Target, a lysozyme from Polaribacter filamentus (possibly a single domain of it): MSKLKYLIIHCTATPEGREVTKEDIEQWHLVERGWSRVGYRDIIHLNGGLENLIDYNQDDTIDPWEISNGAHGFNGNSAHVVYVGGTEKNDIKKSKDTRTFEQHRSLQLYVLFMILRHPNIKVIGHNEVSKKDCPGFNVGEWLRSICVDEINIGLKK

Starting binder, a nanobody: QVQLQESGGGLVQAGGSLRLSCAASERSDNLLAMGWFRQAPGREREFLAQIIWSNGATYYAESVKDRTTISRDNAKNTVYLEMNNLNADDTGIYFCAAAIILSRDSYRAGIYWGQGTQVTVSS

The two are predicted to dock like this:
């Protein structure tokens, strides 16, 4: 695995307030999509709880589907974190920043810890490297609002 | 205002050990994590170890994990780095860093660095 260069922030693209479990992610990625491993390192639950989804000592998990469909060039150099939520309560097709207060705080801590370990890491949203609306907010604007240095922000403004 | 003060640097013989400390001038409940880094002349700053303040979980750079220990004293807001079996490649400036809550009314936090302490390993 190459040196970690990116932290990519995702949402589960599920309605605001709906719980998502580790088992749900495993069902979606391993069973329904047939991936060899779960596509996220860690998940941040509605109550802000952080849960590890794959072995922490693996630098990265990028499935073959993402390599072929638009995450090209990020293989082996990215970590992926997901928060539960990302769409409107009554319309799964409408993207929304659904982060609870606790998720906001946990994601902030996750980012700061990654920068502490990897001082030159770039933190980006899934929507900066794919056609998707995930994670439902502008990551660069958010990072600036919590005083993250520009050297750690994004591919694009 | 947040201040981080490293101590414990100096001249060490090859094969010896170092023990560094870094005290944070901040409330314990505002500390999120602390870590240690080093920088040799002409090289990029290198991560060594970090510790999560709330639960004591530790993480180490693979290159040094077999001879390095990070620990903490919660009461003194102090993080320690112990590294054994030193060699000339361990010479450099050692920095501590902390992730600290800046405002409890918002989601703001920041990363702060100490001034660094020189460690020189003689062969």
């Amino acid at each position: 695995m190459s040196k970690l260069k990116y932290l990519i922030i995702h949402c589960t693209a599920t309605p605001e307030g709906r719980e998502v479990t580790k088992e749900d992610i495993e069902q979606w990625h391993l069973v329904e999509r047939g991936w060899s491993r779960v596509g996220y390192r860690d998940i941040i639950h509605l109550n802000g709880g952080l849960e590890n989804l794959i072995d922490y000592n693996q630098d990265d998990t990028i499935d073959p589907w993402e390599i072929s469909n638009g995450a090209h060039g990020f293989n082996g150099n990215s970590a992926h974190v997901v928060y539960v939520g990302g769409t409107e309560k009554n319309d799964i097709k409408k993207s929304k920043d659904t982060r609870t207060f606790e998720q906001h705080r946990s994601l902030q801590l996750y980012v700061l810890f990654m920068i502490l370990r990897h001082p030159n890491i770039k933190v980006i949203g899934h929507n900066e490297v794919s056609k998707k609306d995930c994670p439902g907010f502008n990551v660069g604007e958010w990072l600036r609002s919590i005083c993250v240095d520009e050297i750690n922000i994004g591919l694009k403004k | 205002q947040v201040q981080l003060q490293e101590s414990g640097g100096g001249l060490v013989q090859a094969g010896g050990s170092l023990r560094l400390s870094c005290a944070a001038s901040e409330r314990s409940d505002n500390l999120l994590a602390m870590g240690w880094f080093r920088q040799a002349p002409g090289r990029e700053r290198e991560f060594l170890a970090q510790i999560i303040w709330s639960n004591g979980a530790t993480y180490y750079a693979e290159s040094v994990k077999d001879r390095t220990t990070i620990s903490r004293d919660n009461a003194k807001n102090t993080v320690y780095l112990e590294m054994n079996n030193l060699n000339a490649d361990d010479t450099g400036i050692y920095f501590c860093a902390a992730a600290i809550i800046l405002s409890r009314d918002s989601y703001r936090a920041g990363i702060y660095w100490g001034q660094g302490t020189q460690v020189t390993v003689s062969s």

The target site comprised helical residues F101, R105, Q108, L109, L112, F113, I115, L116, R117 and I146, and loop residues K3, Q58, P119, N120 and C147. Numbering is sequential along each chain, not an antibody scheme. All structures were predicted, and all binding outcomes were computed from them rather than measured. The starting nanobody, the first incumbent, had no reliable placement on the target.

The first round made the binder replacements L32→F in CDR1 and I111→R in CDR3, and what they produced was weaker predicted binding. Neither version settled on the target, so no contacts explained the decline. The incumbent stayed.

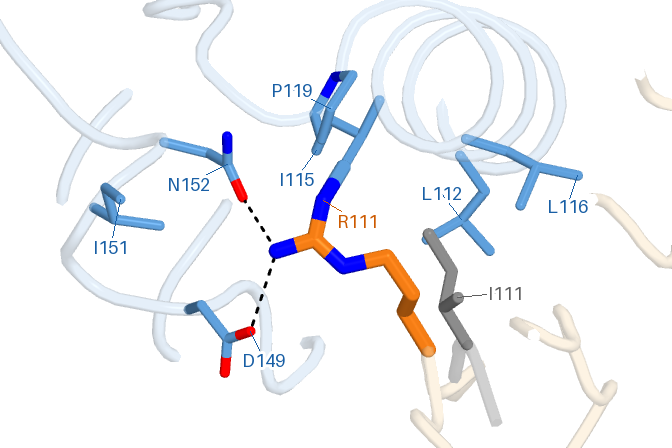
I111→R near target L112, I115 and L116, with the old side chain gray, the new one orange and target residues blue. These views use one predicted model apiece and draw its polar contacts as dashes; the description keeps to bonds found in a majority of the models.

Due to Y107→F and G110→R in CDR3, the modelled interaction was greatly reinforced. A credible pose appeared: binder F107 lay against target R105 and hydrogen-bonded through its backbone to target Q108, while binder R110 grazed target C147. The phenyl ring plausibly suited the aliphatic stretch of the target arginine, though neither replacement was tested alone. This design became the incumbent.

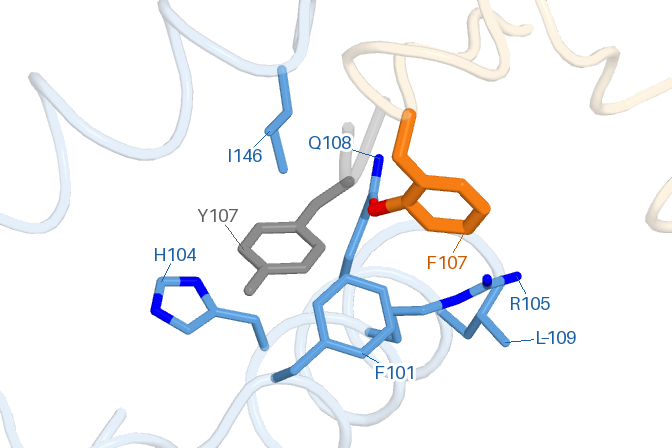
Y107→F with target F101, R105, Q108 and L109.

Introducing L32→I and I111→L sharply decreased the predicted affinity. Binder L32 had rested on target L109 and F113, and binder I111 on target L112, I115 and L116; the variant had no dependable pose. Both replacements preserved hydrophobicity and only moved a branch, so the size of the loss was hard to explain. The pair was dropped.

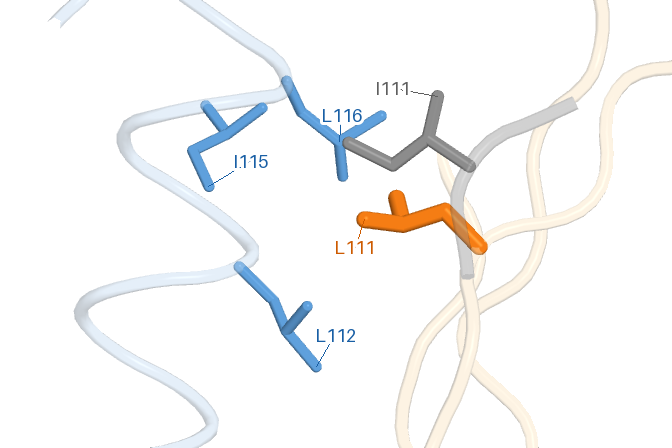
I111→L with target L112, I115 and L116.

What M34→Q, G35→H and F107→Y produced was much weaker predicted binding. Binder M34 and G35, in CDR1, had only brushed target L116, and the pose was lost along with F107's hold on target R105 and Q108. Polar groups beside a leucine may have been unwelcome, but the effects could not be separated. None was kept.

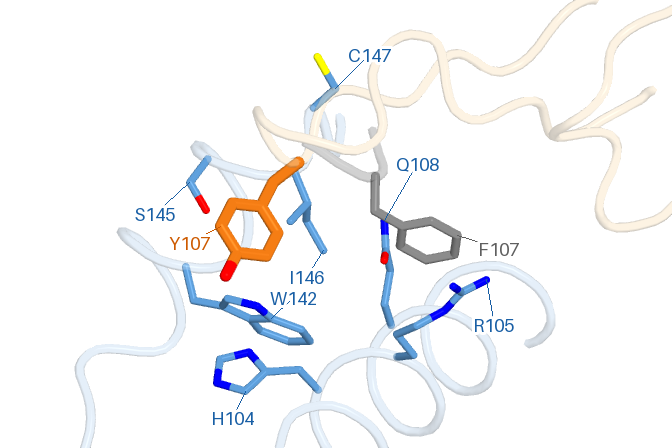
F107→Y laid onto the earlier design's pose, with target H104, R105 and Q108.

Due to Q50→F and F107→D, the computed interaction was severely undermined, and the incumbent stood. Binder Q50, in CDR2, had leaned on target L116 and R117 and hydrogen-bonded to R117 and the F113 backbone. Phenylalanine's side chain could not make those bonds, and aspartate at 107 gave up the nonpolar surface facing target R105. Either could have cost the pose.

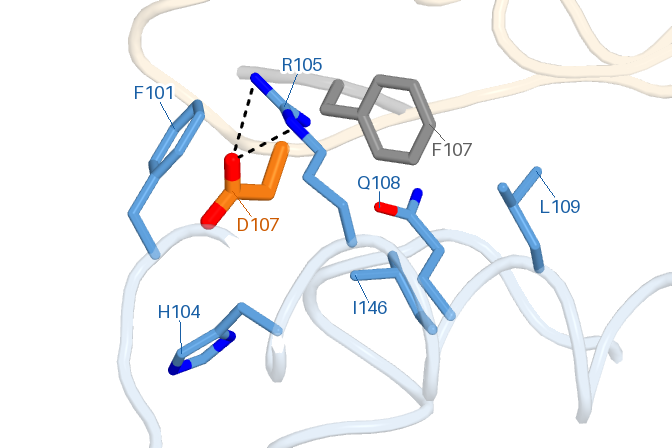
F107→D with target F101, R105, Q108 and L109.

Introducing L102→I, F107→I and R110→P greatly lowered the expected affinity, and all were discarded. Binder L102 had sat against target C147, with R110 at its fringe and F107 on target R105; no convincing placement remained. Proline and two β-branched residues may have restricted the shape of CDR3.

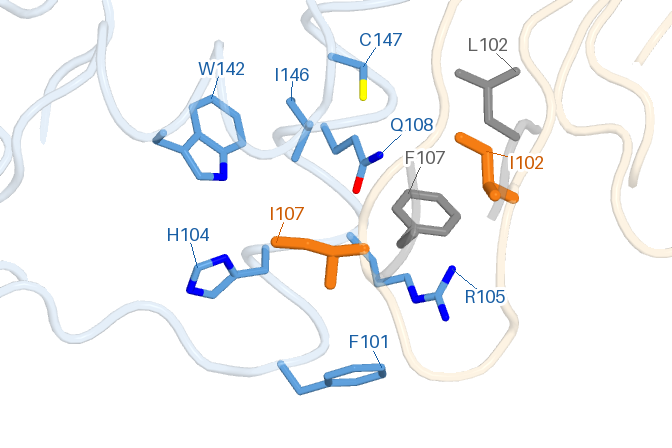
F107→I and L102→I with target R105, Q108, I146 and C147.

With I52→L and R110→I, the result was far weaker predicted binding. Binder I52, in CDR2, had met target F113, while R110 had only skimmed target C147. These modest contacts did not explain why the pose disappeared. The incumbent remained.

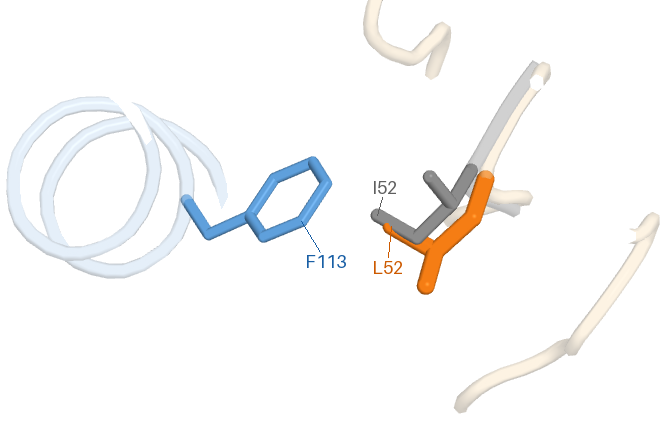
I52→L with target F113.

Due to L32→I and A99→I, the modelled interaction was strongly reinforced, giving a new incumbent. Binder A99, in CDR3, had made no consistent contact, whereas I99 reached target L112, F113 and L116, probably filling space over this hydrophobic patch. Binder I32 kept target F113 but let go of L109.

The wider interface shifted too. Binder framework residues E44 and R45 gained contact with target N120 and P119 respectively, and the R45 backbone hydrogen-bonded to N120. Binder F37 left target R117, binder L102 left target C147, and binder Q50 lost its bond to the target F113 backbone.

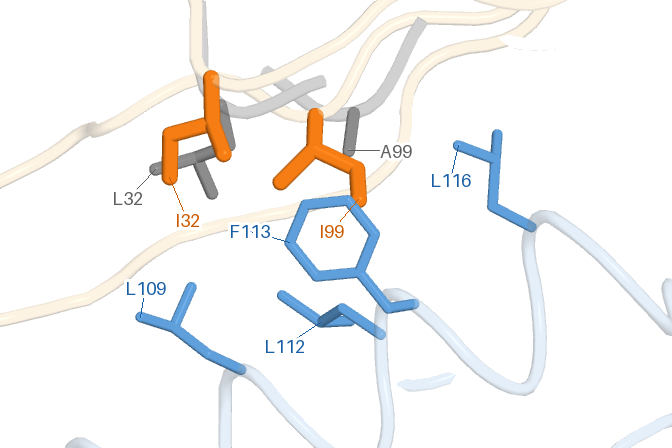
L32→I and A99→I with target L109, L112, F113 and L116.

Introducing S106→T, R108→E and I111→L increased the predicted affinity, and all were carried forward. Binder positions 106 and 108 stayed at the margins of target F101 and Q108 respectively, and binder L111 kept target I115 while losing L112. The contacts did not explain the gain. The incumbent now held both replacements rejected in the third round, suggesting that their effect depended on context.

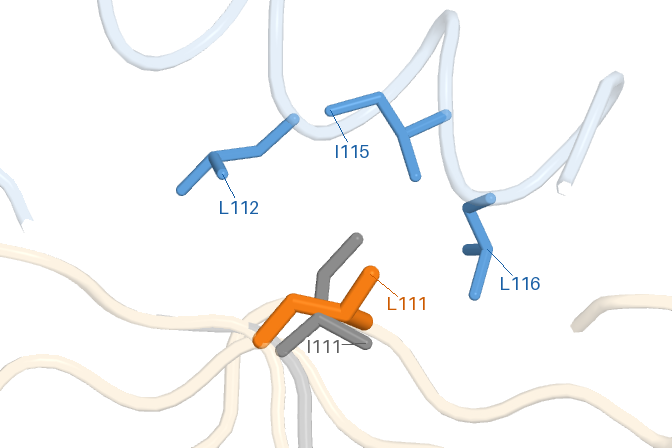
I111→L with target L112, I115 and L116.

What F107→L and A109→S produced was essentially unaltered predicted binding, so the incumbent stayed. Binder F107 had by now spread across target F101, R105, Q108 and L109; leucine merely grazed R105. Binder S109 retained alanine's backbone hydrogen bond to target Q108, which needs no particular side chain. The ring appeared dispensable here, unless serine compensated.

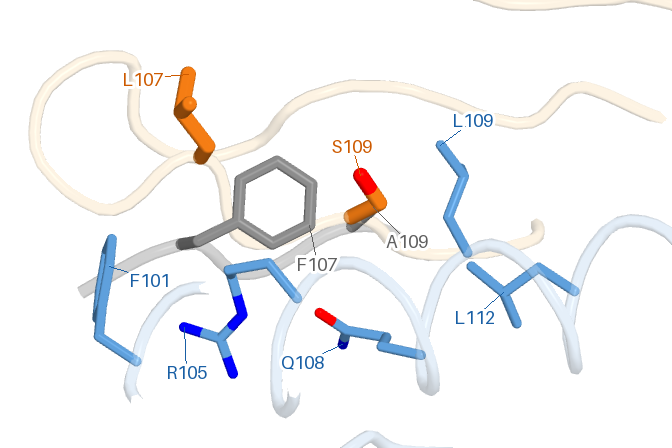
F107→L and A109→S with target F101, R105, Q108 and L109.

With Y59→E and F107→Y, the computed interaction was largely undisturbed, and neither was adopted. Binder Y59, in CDR2, had brushed target Q58 and R117; glutamate formed a salt bridge with R117, but binder Q50 stopped resting on that arginine. Binder Y107 kept target R105 and L109 while losing F101 and Q108. Gains and losses may have cancelled.

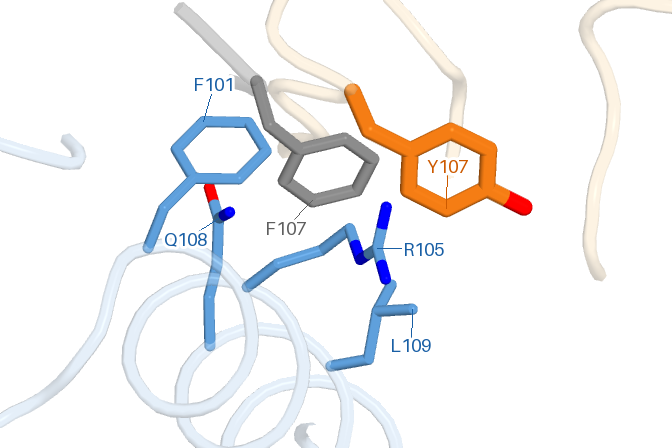
F107→Y with target F101, R105, Q108 and L109.

Introducing I52→H, R104→F and E108→A left the predicted affinity about the same, and the incumbent held. Histidine took over binder I52's contact with target F113, binder positions 104 and 108 remained peripheral to target F101 and Q108, and binder R110 gained target I146. Such marginal positions seemed tolerant of very different chemistry.

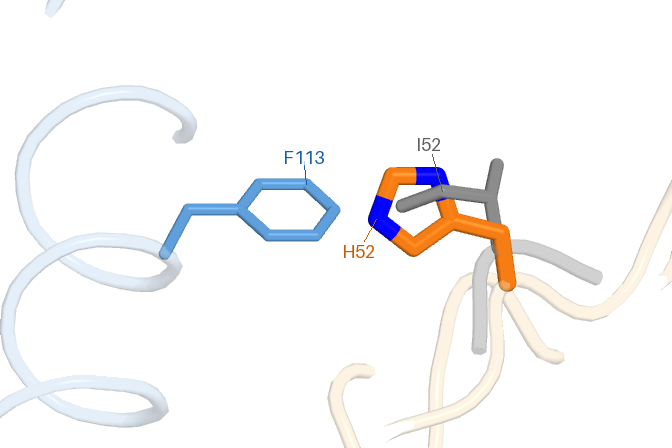
I52→H with target F113.

What I99→T, D105→G and R110→K produced was much weaker predicted binding, with no trustworthy pose. Binder I99 had covered target L112, F113 and L116, and a smaller, polar threonine was probably a poor substitute. However, binder D105, at the edge of target F101, and R110, against target C147, changed too. All were rejected.

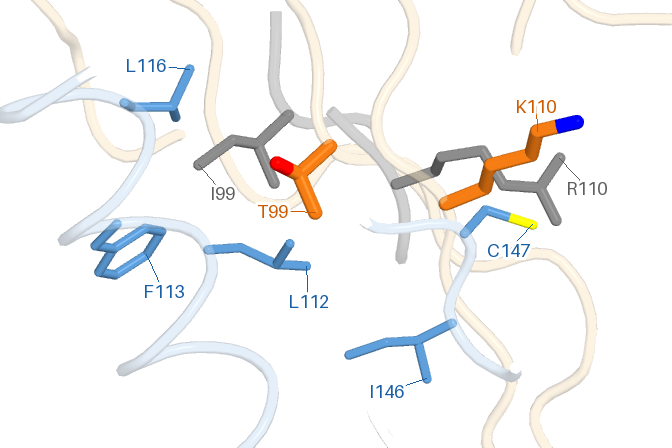
I99→T and R110→K with target L112, F113, L116 and C147.

Due to I32→L and I99→F, the modelled interaction was badly undermined, and the incumbent was retained. Binder L32 lost target F113 and only grazed L109. Binder F99 kept target L112 and F113 but traded L116 for L109. The bulkier ring may have fitted poorly, suggesting that hydrophobicity alone was insufficient.

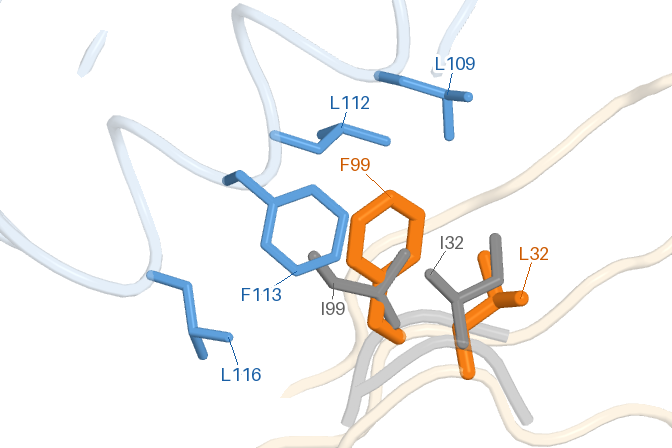
I99→F and I32→L with target L109, L112, F113 and L116.

Introducing I32→Y and F107→Y decreased the expected affinity, and neither was kept. Binder Y32 made no lasting contact, and it and neighboring A33 both lost target F113, although binder Q50 gained F113 and binder R110 gained target I146. Binder Y107 kept target F101, R105 and the Q108 bond but lost L109. Because Y107 had been tolerated alongside E59, position 32 was the likelier cause.

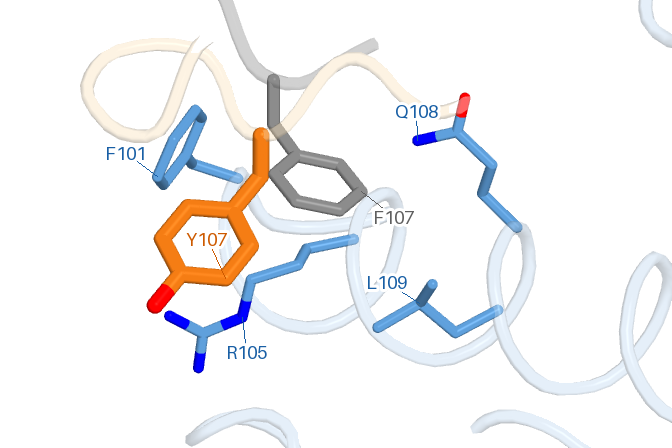
F107→Y with target F101, R105, Q108 and L109.

The best design came from the ninth round and was predicted to bind far better than the start, with a confidently modelled interface. It carried L32→I, A99→I, S106→T, Y107→F, R108→E, G110→R and I111→L.

Final sequence: QVQLQESGGGLVQAGGSLRLSCAASERSDNLIAMGWFRQAPGREREFLAQIIWSNGATYYAESVKDRTTISRDNAKNTVYLEMNNLNADDTGIYFCAAIIILSRDTFEARLYWGQGTQVTVSS

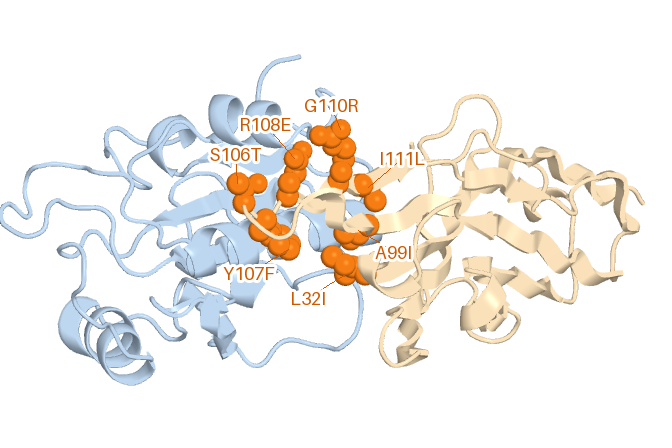
The final complex, with the target pale blue, the binder pale orange and side chains differing from the start as orange spheres.

Overall, the predictions favored aliphatic side chains over the target's hydrophobic helical face: binder I99 on L112, F113 and L116, binder I32, A33 and I52 around F113, and binder L111 on I115. They favored phenylalanine at binder 107, across target F101, R105, Q108 and L109, though leucine and tyrosine were each tolerated once in the matured interface. The backbones of binder 107 and 109 bonded to target Q108. Every design that improved also carried binder R110, finally against target C147, and Q50, against target L116 and R117. The unchanged framework completed the interface: binder F37, R45 and W113 met target P119, binder F47 met target R117, and binder E44 formed a salt bridge with target K3.

The predictions disfavored designs with threonine or phenylalanine at binder 99, aromatics at 32, aspartate or isoleucine at 107, or replacements of Q50 or R110. Each was tested only alongside other changes, so these cautions remained inferences.